A binder for this site on the bacterial toxin HigB-2 faces a mixed chemical problem: hydrophobic and aromatic side chains lie among amides and charged groups, and covering the former risks stripping water from the latter. The candidate here is a 93-residue minibinder.

Target sequence: MIIVETPIFTKQLLSALSDEEYRQFQNMLLERPDAGKIIPGSGGLRKLRWAAEGRGKRGGLRVIYYWFTAKGTIILLFIYPKNMQDNLTPDQLKQLRMIVEEEYHE

Starting binder sequence: SKLRKYRIQAILAKIYLEMMMNDPDLVSKKTGEPVKILEVTEDYIKYEVGGEIYTLPPSEFVKKAEEQPYKPELILAAELYFKYLEKLKELEQ

Structure prediction before any mutation:
């Protein structure tokens, strides 16, 4: 199982999680790659809520990713605080679906 | 191909900027004035600060955001968007 970060995810990660918290997140996701819920109409895009330990009940982050089961690959797209946009818009989902169908073929 | 990869990254950066359109905590760090992203395109970013509306190319938005130190996530998203738009332009020549 391989985890791949997009450049924007890597930049977001620097302000979102410590190295140790990210290792905990990665280990969880490798164990349960289906932990995120499939976003309807996205072509397999998943949204996961992650709460870093010690941040309290409200200190959660949202992670948007794809899990390509045939390739054994997880693509991490975004990580952001829950107080940002909670749901992707229909236009954003359309753009992401086109990326998946065009680039990642699953 | 590099062109396809840069196009994908520009789309992702644009979506991240659009996510900030609904961020209630988006404020100028220096003045505390609310910042609201109104529209993001390849040609401009339209936004509101303190009741005034600005429309700037992505490069000028980055300069403006650095002069008025907006939320770091906003600056980062705009820089990535501009970076990938520039790389697309270079490859299309």

All structures and effects on binding are computed by a model, not measured. Each round makes one substitution in the parent sequence, the best binder so far.

Round 1. Arg4, in binder helix 1, forms a salt bridge with target Glu103. How would you characterise the effect of Arg4Tyr on binding?

Prediction: Neutral; binding is essentially unaltered, and Arg4 stays. Tyrosine rests against Glu103, while a few binder contacts with target Asn83 and Met84 drop away. The charge pair appears dispensable.

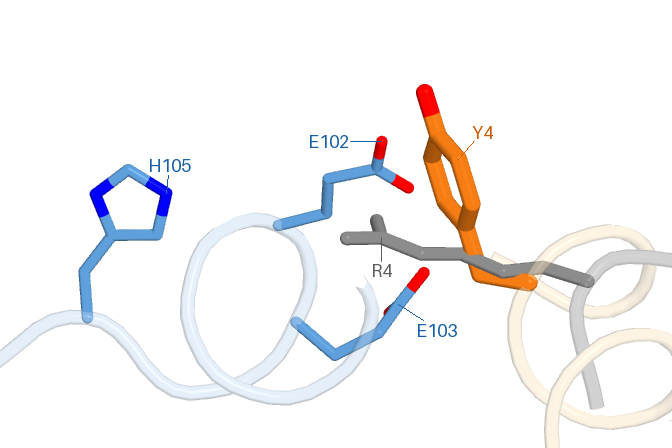
Arg4Tyr, with the old side chain in gray, the new one in orange, and target Glu102, Glu103 and His105 in blue. Only one of the repeated predictions is pictured each time, with dashes for its possible hydrogen bonds; only those that persist from model to model count as bonds in the text.

Round 2. Tyr70, in a binder loop, makes no lasting contact with the target. Should you expect Tyr70Lys to leave binding intact, or change it?

Prediction: Leave it intact; the parent sequence stands. Binder Asp23 loses touch with target Met84, but the lysine itself finds no partner, probably because it lies outside the interface.

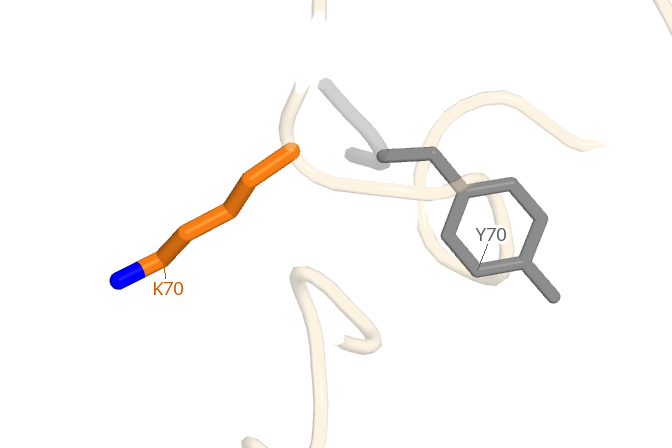
Tyr70Lys, with the old binder laid onto the new pose and no target residue near enough to draw.

Round 3. Glu73, in binder helix 3, only grazes target Ser15. Would Glu73Ala compromise the binder's hold?

Prediction: Unlikely; the hold probably stays the same, and Glu73 is retained. Alanine settles against target Lys11 and Gln12, and the contacts gained and lost elsewhere may cancel out.

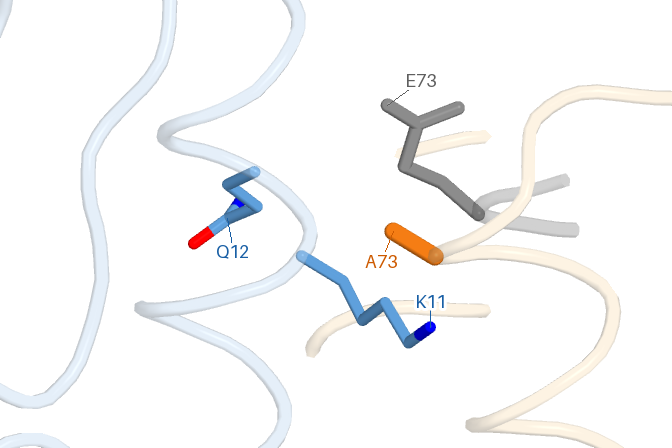
Glu73Ala beside target Lys11 and Gln12, with the old binder laid onto the new pose.

Round 4. Would Glu73Gln, which removes the charge from that same residue near target Ser15, disrupt binding?

Prediction: No, binding looks undisturbed, and the parent sequence is unchanged. Glutamine has no persistent target contact, and the charge it replaces seems to contribute little.

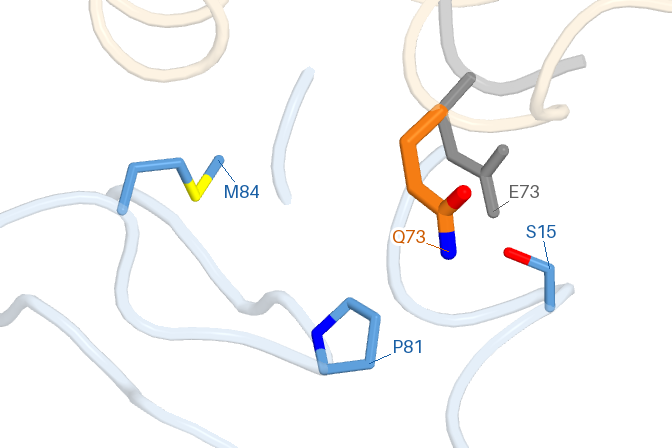
Glu73Gln with target Ser15, Pro81 and Met84.

Round 5. Met19, in binder helix 1, lies against target Tyr80 and Leu88. Were the binder to carry Met19Arg, how would it fare relative to the parent sequence?

Prediction: Likely far worse, so Met19 stays. The model cannot place this variant reliably, leaving no new contacts to interpret. A plausible cause is the cost of burying a charge in a hydrophobic patch.

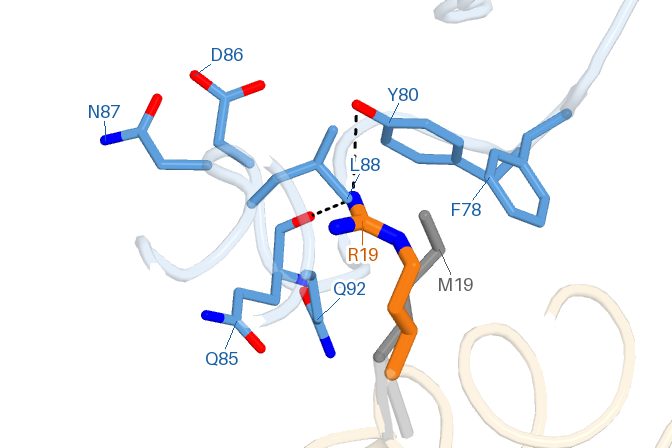
Met19Arg among target residues including Phe78, Tyr80 and Leu88.

Round 6. Arg4Ala shortens the side chain that pairs with target Glu103 to a methyl group. How would you characterise its effect?

Prediction: Neutral; binding is about the same, and Arg4 remains. Alanine still touches Glu103, though binder Asp23 and Asp25 lose contacts. Again the salt bridge seems to add little, perhaps because water competes for both charges.

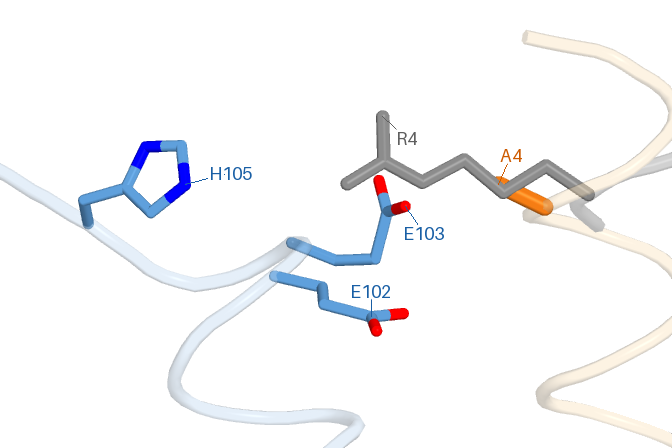
Arg4Ala with target Glu102, Glu103 and His105.

Round 7. Asn22, at the end of binder helix 1, brushes target Asn83 and Gln85. Should you expect Asn22Asp to leave binding intact, or change it?

Prediction: Change it, for the better, and Asp22 enters the parent sequence. Aspartate only skims Gln85; binder Met19 gains a contact with target Asp86, and binder Asp25 loses its hydrogen bond to Asn83. These shifts do not clearly explain the gain.

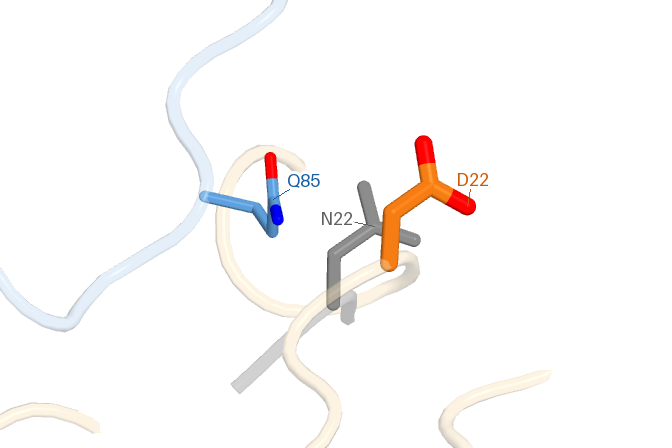
Asn22Asp beside target Gln85.

Round 8. In the new parent sequence, Glu73 leans on target Pro81. Would Glu73Ile compromise the binder's hold?

Prediction: Yes, it likely would, so Glu73 stays. Isoleucine meets target Gln12, which binder Leu76 no longer touches, and binder Met19 trades target Asp86 for Phe78. Since alanine and glutamine are tolerated, the branched shape is a likelier cause than the lost charge.

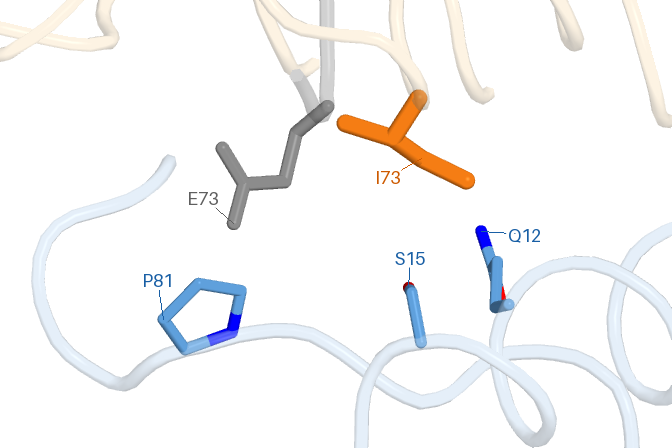
Glu73Ile with target Gln12, Ser15 and Pro81.

Round 9. Gln9, in binder helix 1, sits against target Pro7. Would Gln9Tyr disrupt binding?

Prediction: No, binding looks much the same, and Gln9 is kept. Tyrosine also meets Pro7, while binder Tyr16 loses contact with target Ile8 and Tyr80. The ring apparently brings no net benefit.

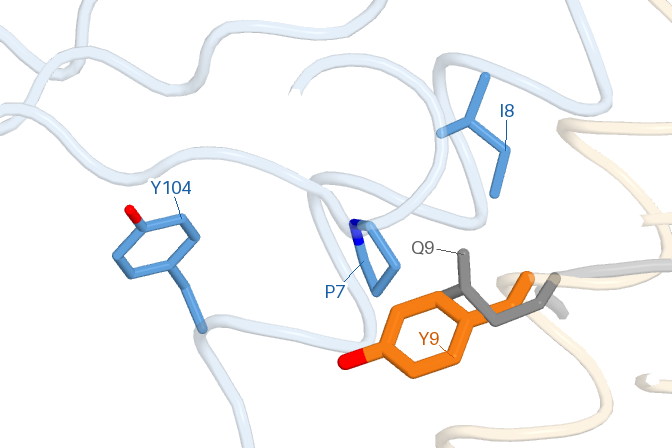
Gln9Tyr with target Pro7, Ile8 and Tyr104.

Round 10. Leu76, in binder helix 3, contacts target Lys11 and Gln12. Were the binder to carry Leu76Asn, how would it fare?

Prediction: Likely better than the parent sequence, and Asn76 is carried forward. Asparagine keeps the Lys11 contact and hydrogen-bonds to Gln12. Among other shifts, binder Tyr16 gains a hydrogen bond to the backbone of target Ile79. A compact, neutral amide plausibly suits these polar neighbours better than a hydrocarbon does.

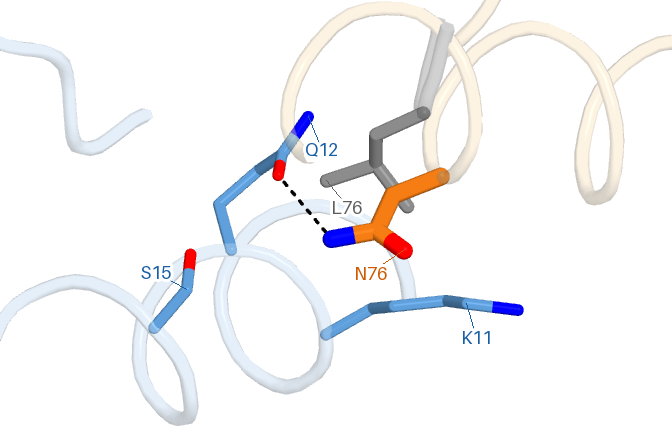
Leu76Asn with target Lys11, Gln12 and Ser15.

Round 11. Ile15, in binder helix 1, touches target Phe78, Gln92 and Leu96. How would you characterise the effect of Ile15Tyr?

Prediction: Favourable; binding improves, and Tyr15 joins the parent sequence. Tyrosine gives up Phe78 but spans target Leu88, Gln92, Gln95 and Leu96, and binder Asp22 gains a hydrogen bond to target Asn87. The longer side chain probably covers this surface more fully, although binder Ile11 and Leu12 each lose a contact.

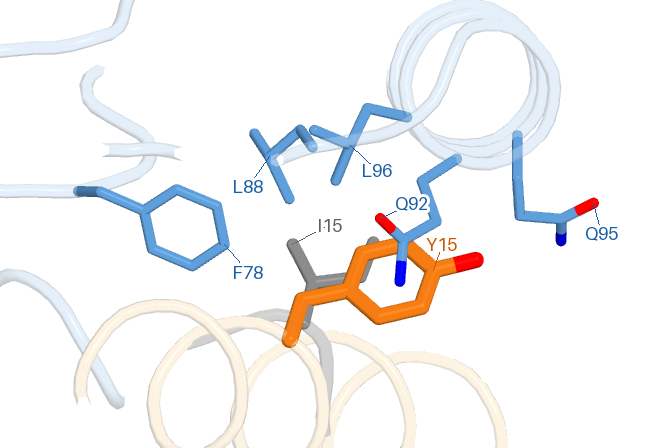
Ile15Tyr with target Phe78, Leu88, Gln92, Gln95 and Leu96.

Round 12. Binder Arg4 still pairs with target Glu103. Should you expect Arg4Pro to leave binding intact, or change it?

Prediction: Change it, greatly for the worse; Arg4 stays. Proline makes no stable target contact. Because tyrosine and alanine give up the salt bridge without penalty, the backbone is the likely problem: proline lacks an amide hydrogen and may distort the start of helix 1.

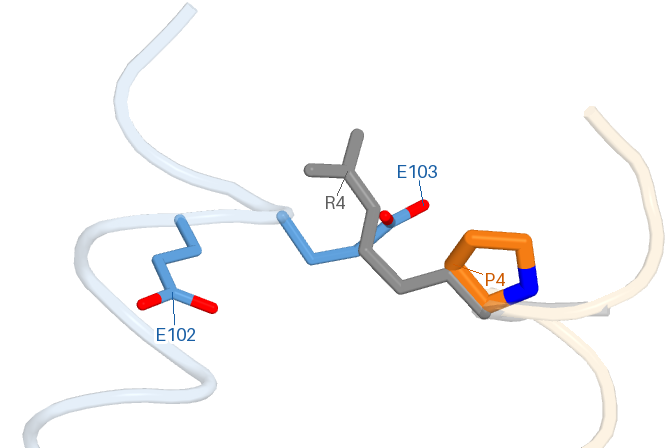
Arg4Pro with target Glu102 and Glu103.

Round 13. Lys5, in binder helix 1, lies along target Glu103. Would Lys5Arg compromise the binder's hold?

Prediction: Yes, the hold likely weakens, and Lys5 is retained. Arginine keeps the positive charge but hardly reaches Glu103, suggesting that its broad guanidinium group fits less well than lysine's slender chain.

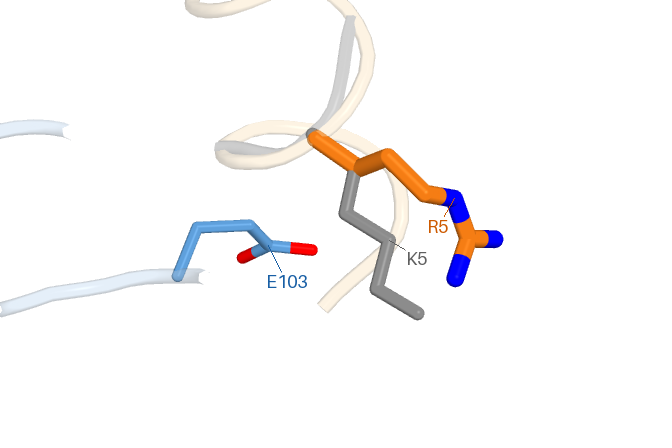
Lys5Arg beside target Glu103.

Round 14. Binder Tyr15 covers target Leu88, Gln92, Gln95 and Leu96. Would Tyr15His disrupt binding?

Prediction: Yes, binding is weakened, so Tyr15 stays. Histidine touches target Phe78, Gln92 and Leu96 and hydrogen-bonds to Gln95, but misses Leu88. Binder Lys5 loses target Glu103, and binder Glu79 loses its salt bridge to target Lys11. The new hydrogen bond apparently cannot make up for a smaller, more polar ring.

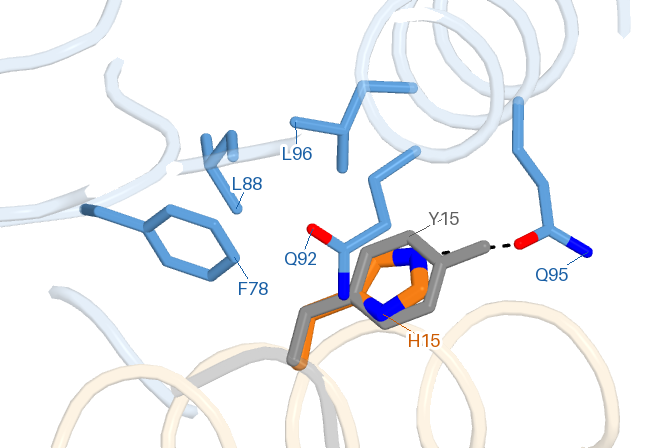
Tyr15His with target Phe78, Leu88, Gln92, Gln95 and Leu96.

Round 15. Binder Asn76 touches target Lys11 and hydrogen-bonds to target Gln12. Were the binder to carry Asn76Asp, how would it fare?

Prediction: Likely far worse than the parent sequence, which keeps Asn76. Aspartate still touches Lys11 but loses the bond to Gln12, which now bonds to binder Tyr16. Replacing a hydrogen-bond donor with a charge that is costly to desolvate may account for the drop.

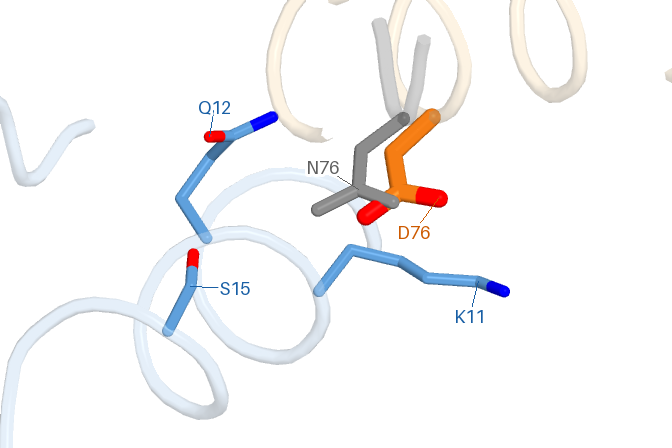
Asn76Asp with target Lys11, Gln12 and Ser15.

Round 16. Leu80, in binder helix 3, nestles against target Ile8 and Lys11. How would you characterise the effect of Leu80Phe?

Prediction: Unfavourable; binding suffers, and Leu80 remains. Phenylalanine keeps both contacts and adds target Pro7. Among the changes elsewhere, binder Gln9 loses a hydrogen bond to target Tyr104, and binder Tyr15 trades target Leu96 for Phe78. The bulkier ring may shift how helix 1 sits.

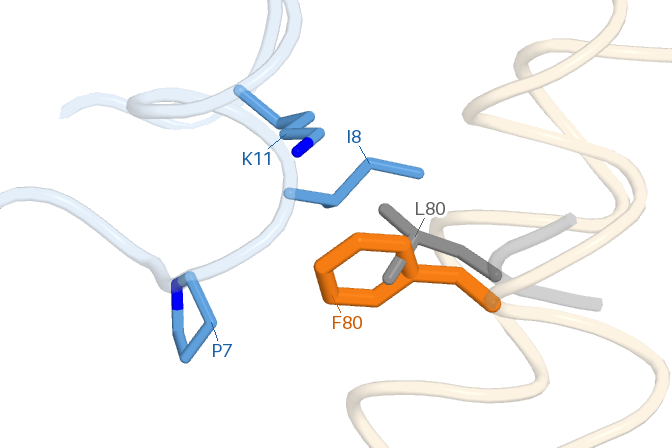
Leu80Phe with target Pro7, Ile8 and Lys11.

Round 17. Tyr15Met puts a flexible chain in place of the ring that spans target Leu88, Gln92, Gln95 and Leu96. Should you expect it to leave binding intact, or change it?

Prediction: Leave it intact; Tyr15 is kept. Methionine reaches target Phe78, Gln92, Gln95 and Leu96. Binder Leu12 regains target Ile99, while binder Asp22 loses its bond to target Asn87. Reach and nonpolar surface seem to matter more here than aromaticity.

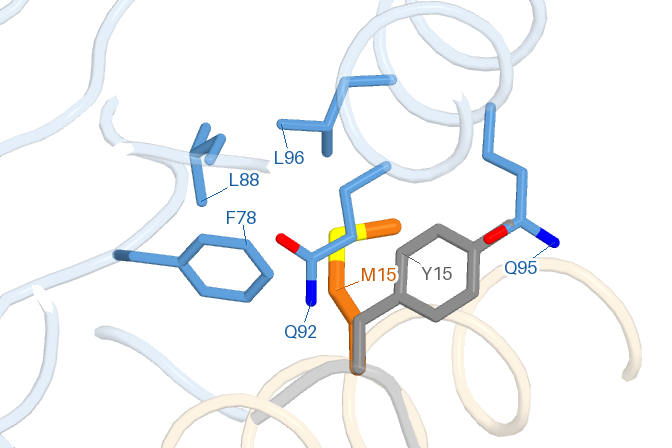
Tyr15Met with target Phe78, Leu88, Gln92, Gln95 and Leu96.

Round 18. Asn76Arg replaces the amide that touches target Lys11 and bonds to target Gln12. Would it compromise the binder's hold?

Prediction: Yes, likely severely, so Asn76 stays. Arginine touches Lys11 and hydrogen-bonds to its backbone, as well as to target Gln12 and Ser15. Binder Arg4 gains a salt bridge to target Glu102, but binder Glu79 loses its own to Lys11. A large cation beside that lysine may cost more than the added bonds repay.

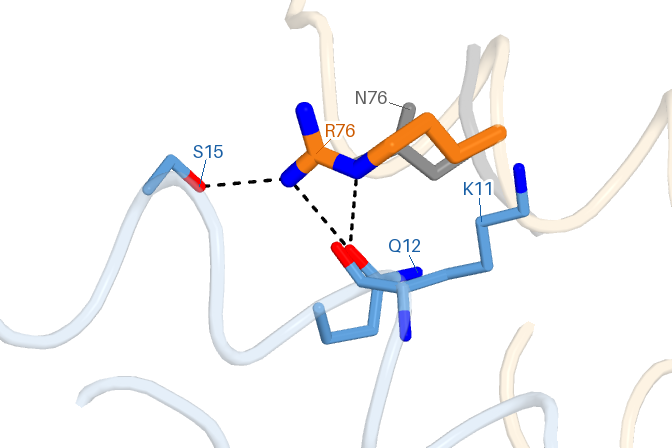
Asn76Arg with target Lys11, Gln12 and Ser15.

The best design overall carries Ile15Tyr, Asn22Asp and Leu76Asn. It is predicted to bind far better than the start, with a confidently modelled interface.

Final binder sequence: SKLRKYRIQAILAKYYLEMMMDDPDLVSKKTGEPVKILEVTEDYIKYEVGGEIYTLPPSEFVKKAEEQPYKPELINAAELYFKYLEKLKELEQ

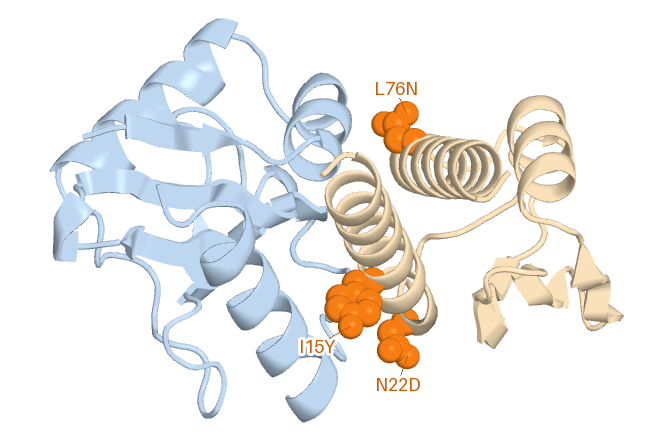
The final complex, with the target in pale blue, the binder in pale orange and the side chains that differ from the start as orange spheres.

The predictions favour a binder whose helix 1 lays hydrophobic and aromatic side chains (Ile8, Leu12, Tyr15, Tyr16 and Met19) across target Phe78, Tyr80, Met84, Leu88, Leu96 and Ile99. Binder position 15 does best with a long, largely nonpolar residue, tyrosine or methionine. Aspartate is preferred to asparagine at 22, and lysine to arginine at 5. On helix 3, facing target Ile8, Lys11 and Gln12, the predictions favour a small neutral amide at 76 and leucine at 80.

Binder positions 4, 9, 70 and 73 accept some variation without predicted gain. The choices to avoid are above all proline at 4, arginine at 19 and either aspartate or arginine at 76, followed by histidine at 15, isoleucine at 73 and phenylalanine at 80. In these models, extra contacts do not rescue a side chain whose size or charge is ill suited to its surroundings.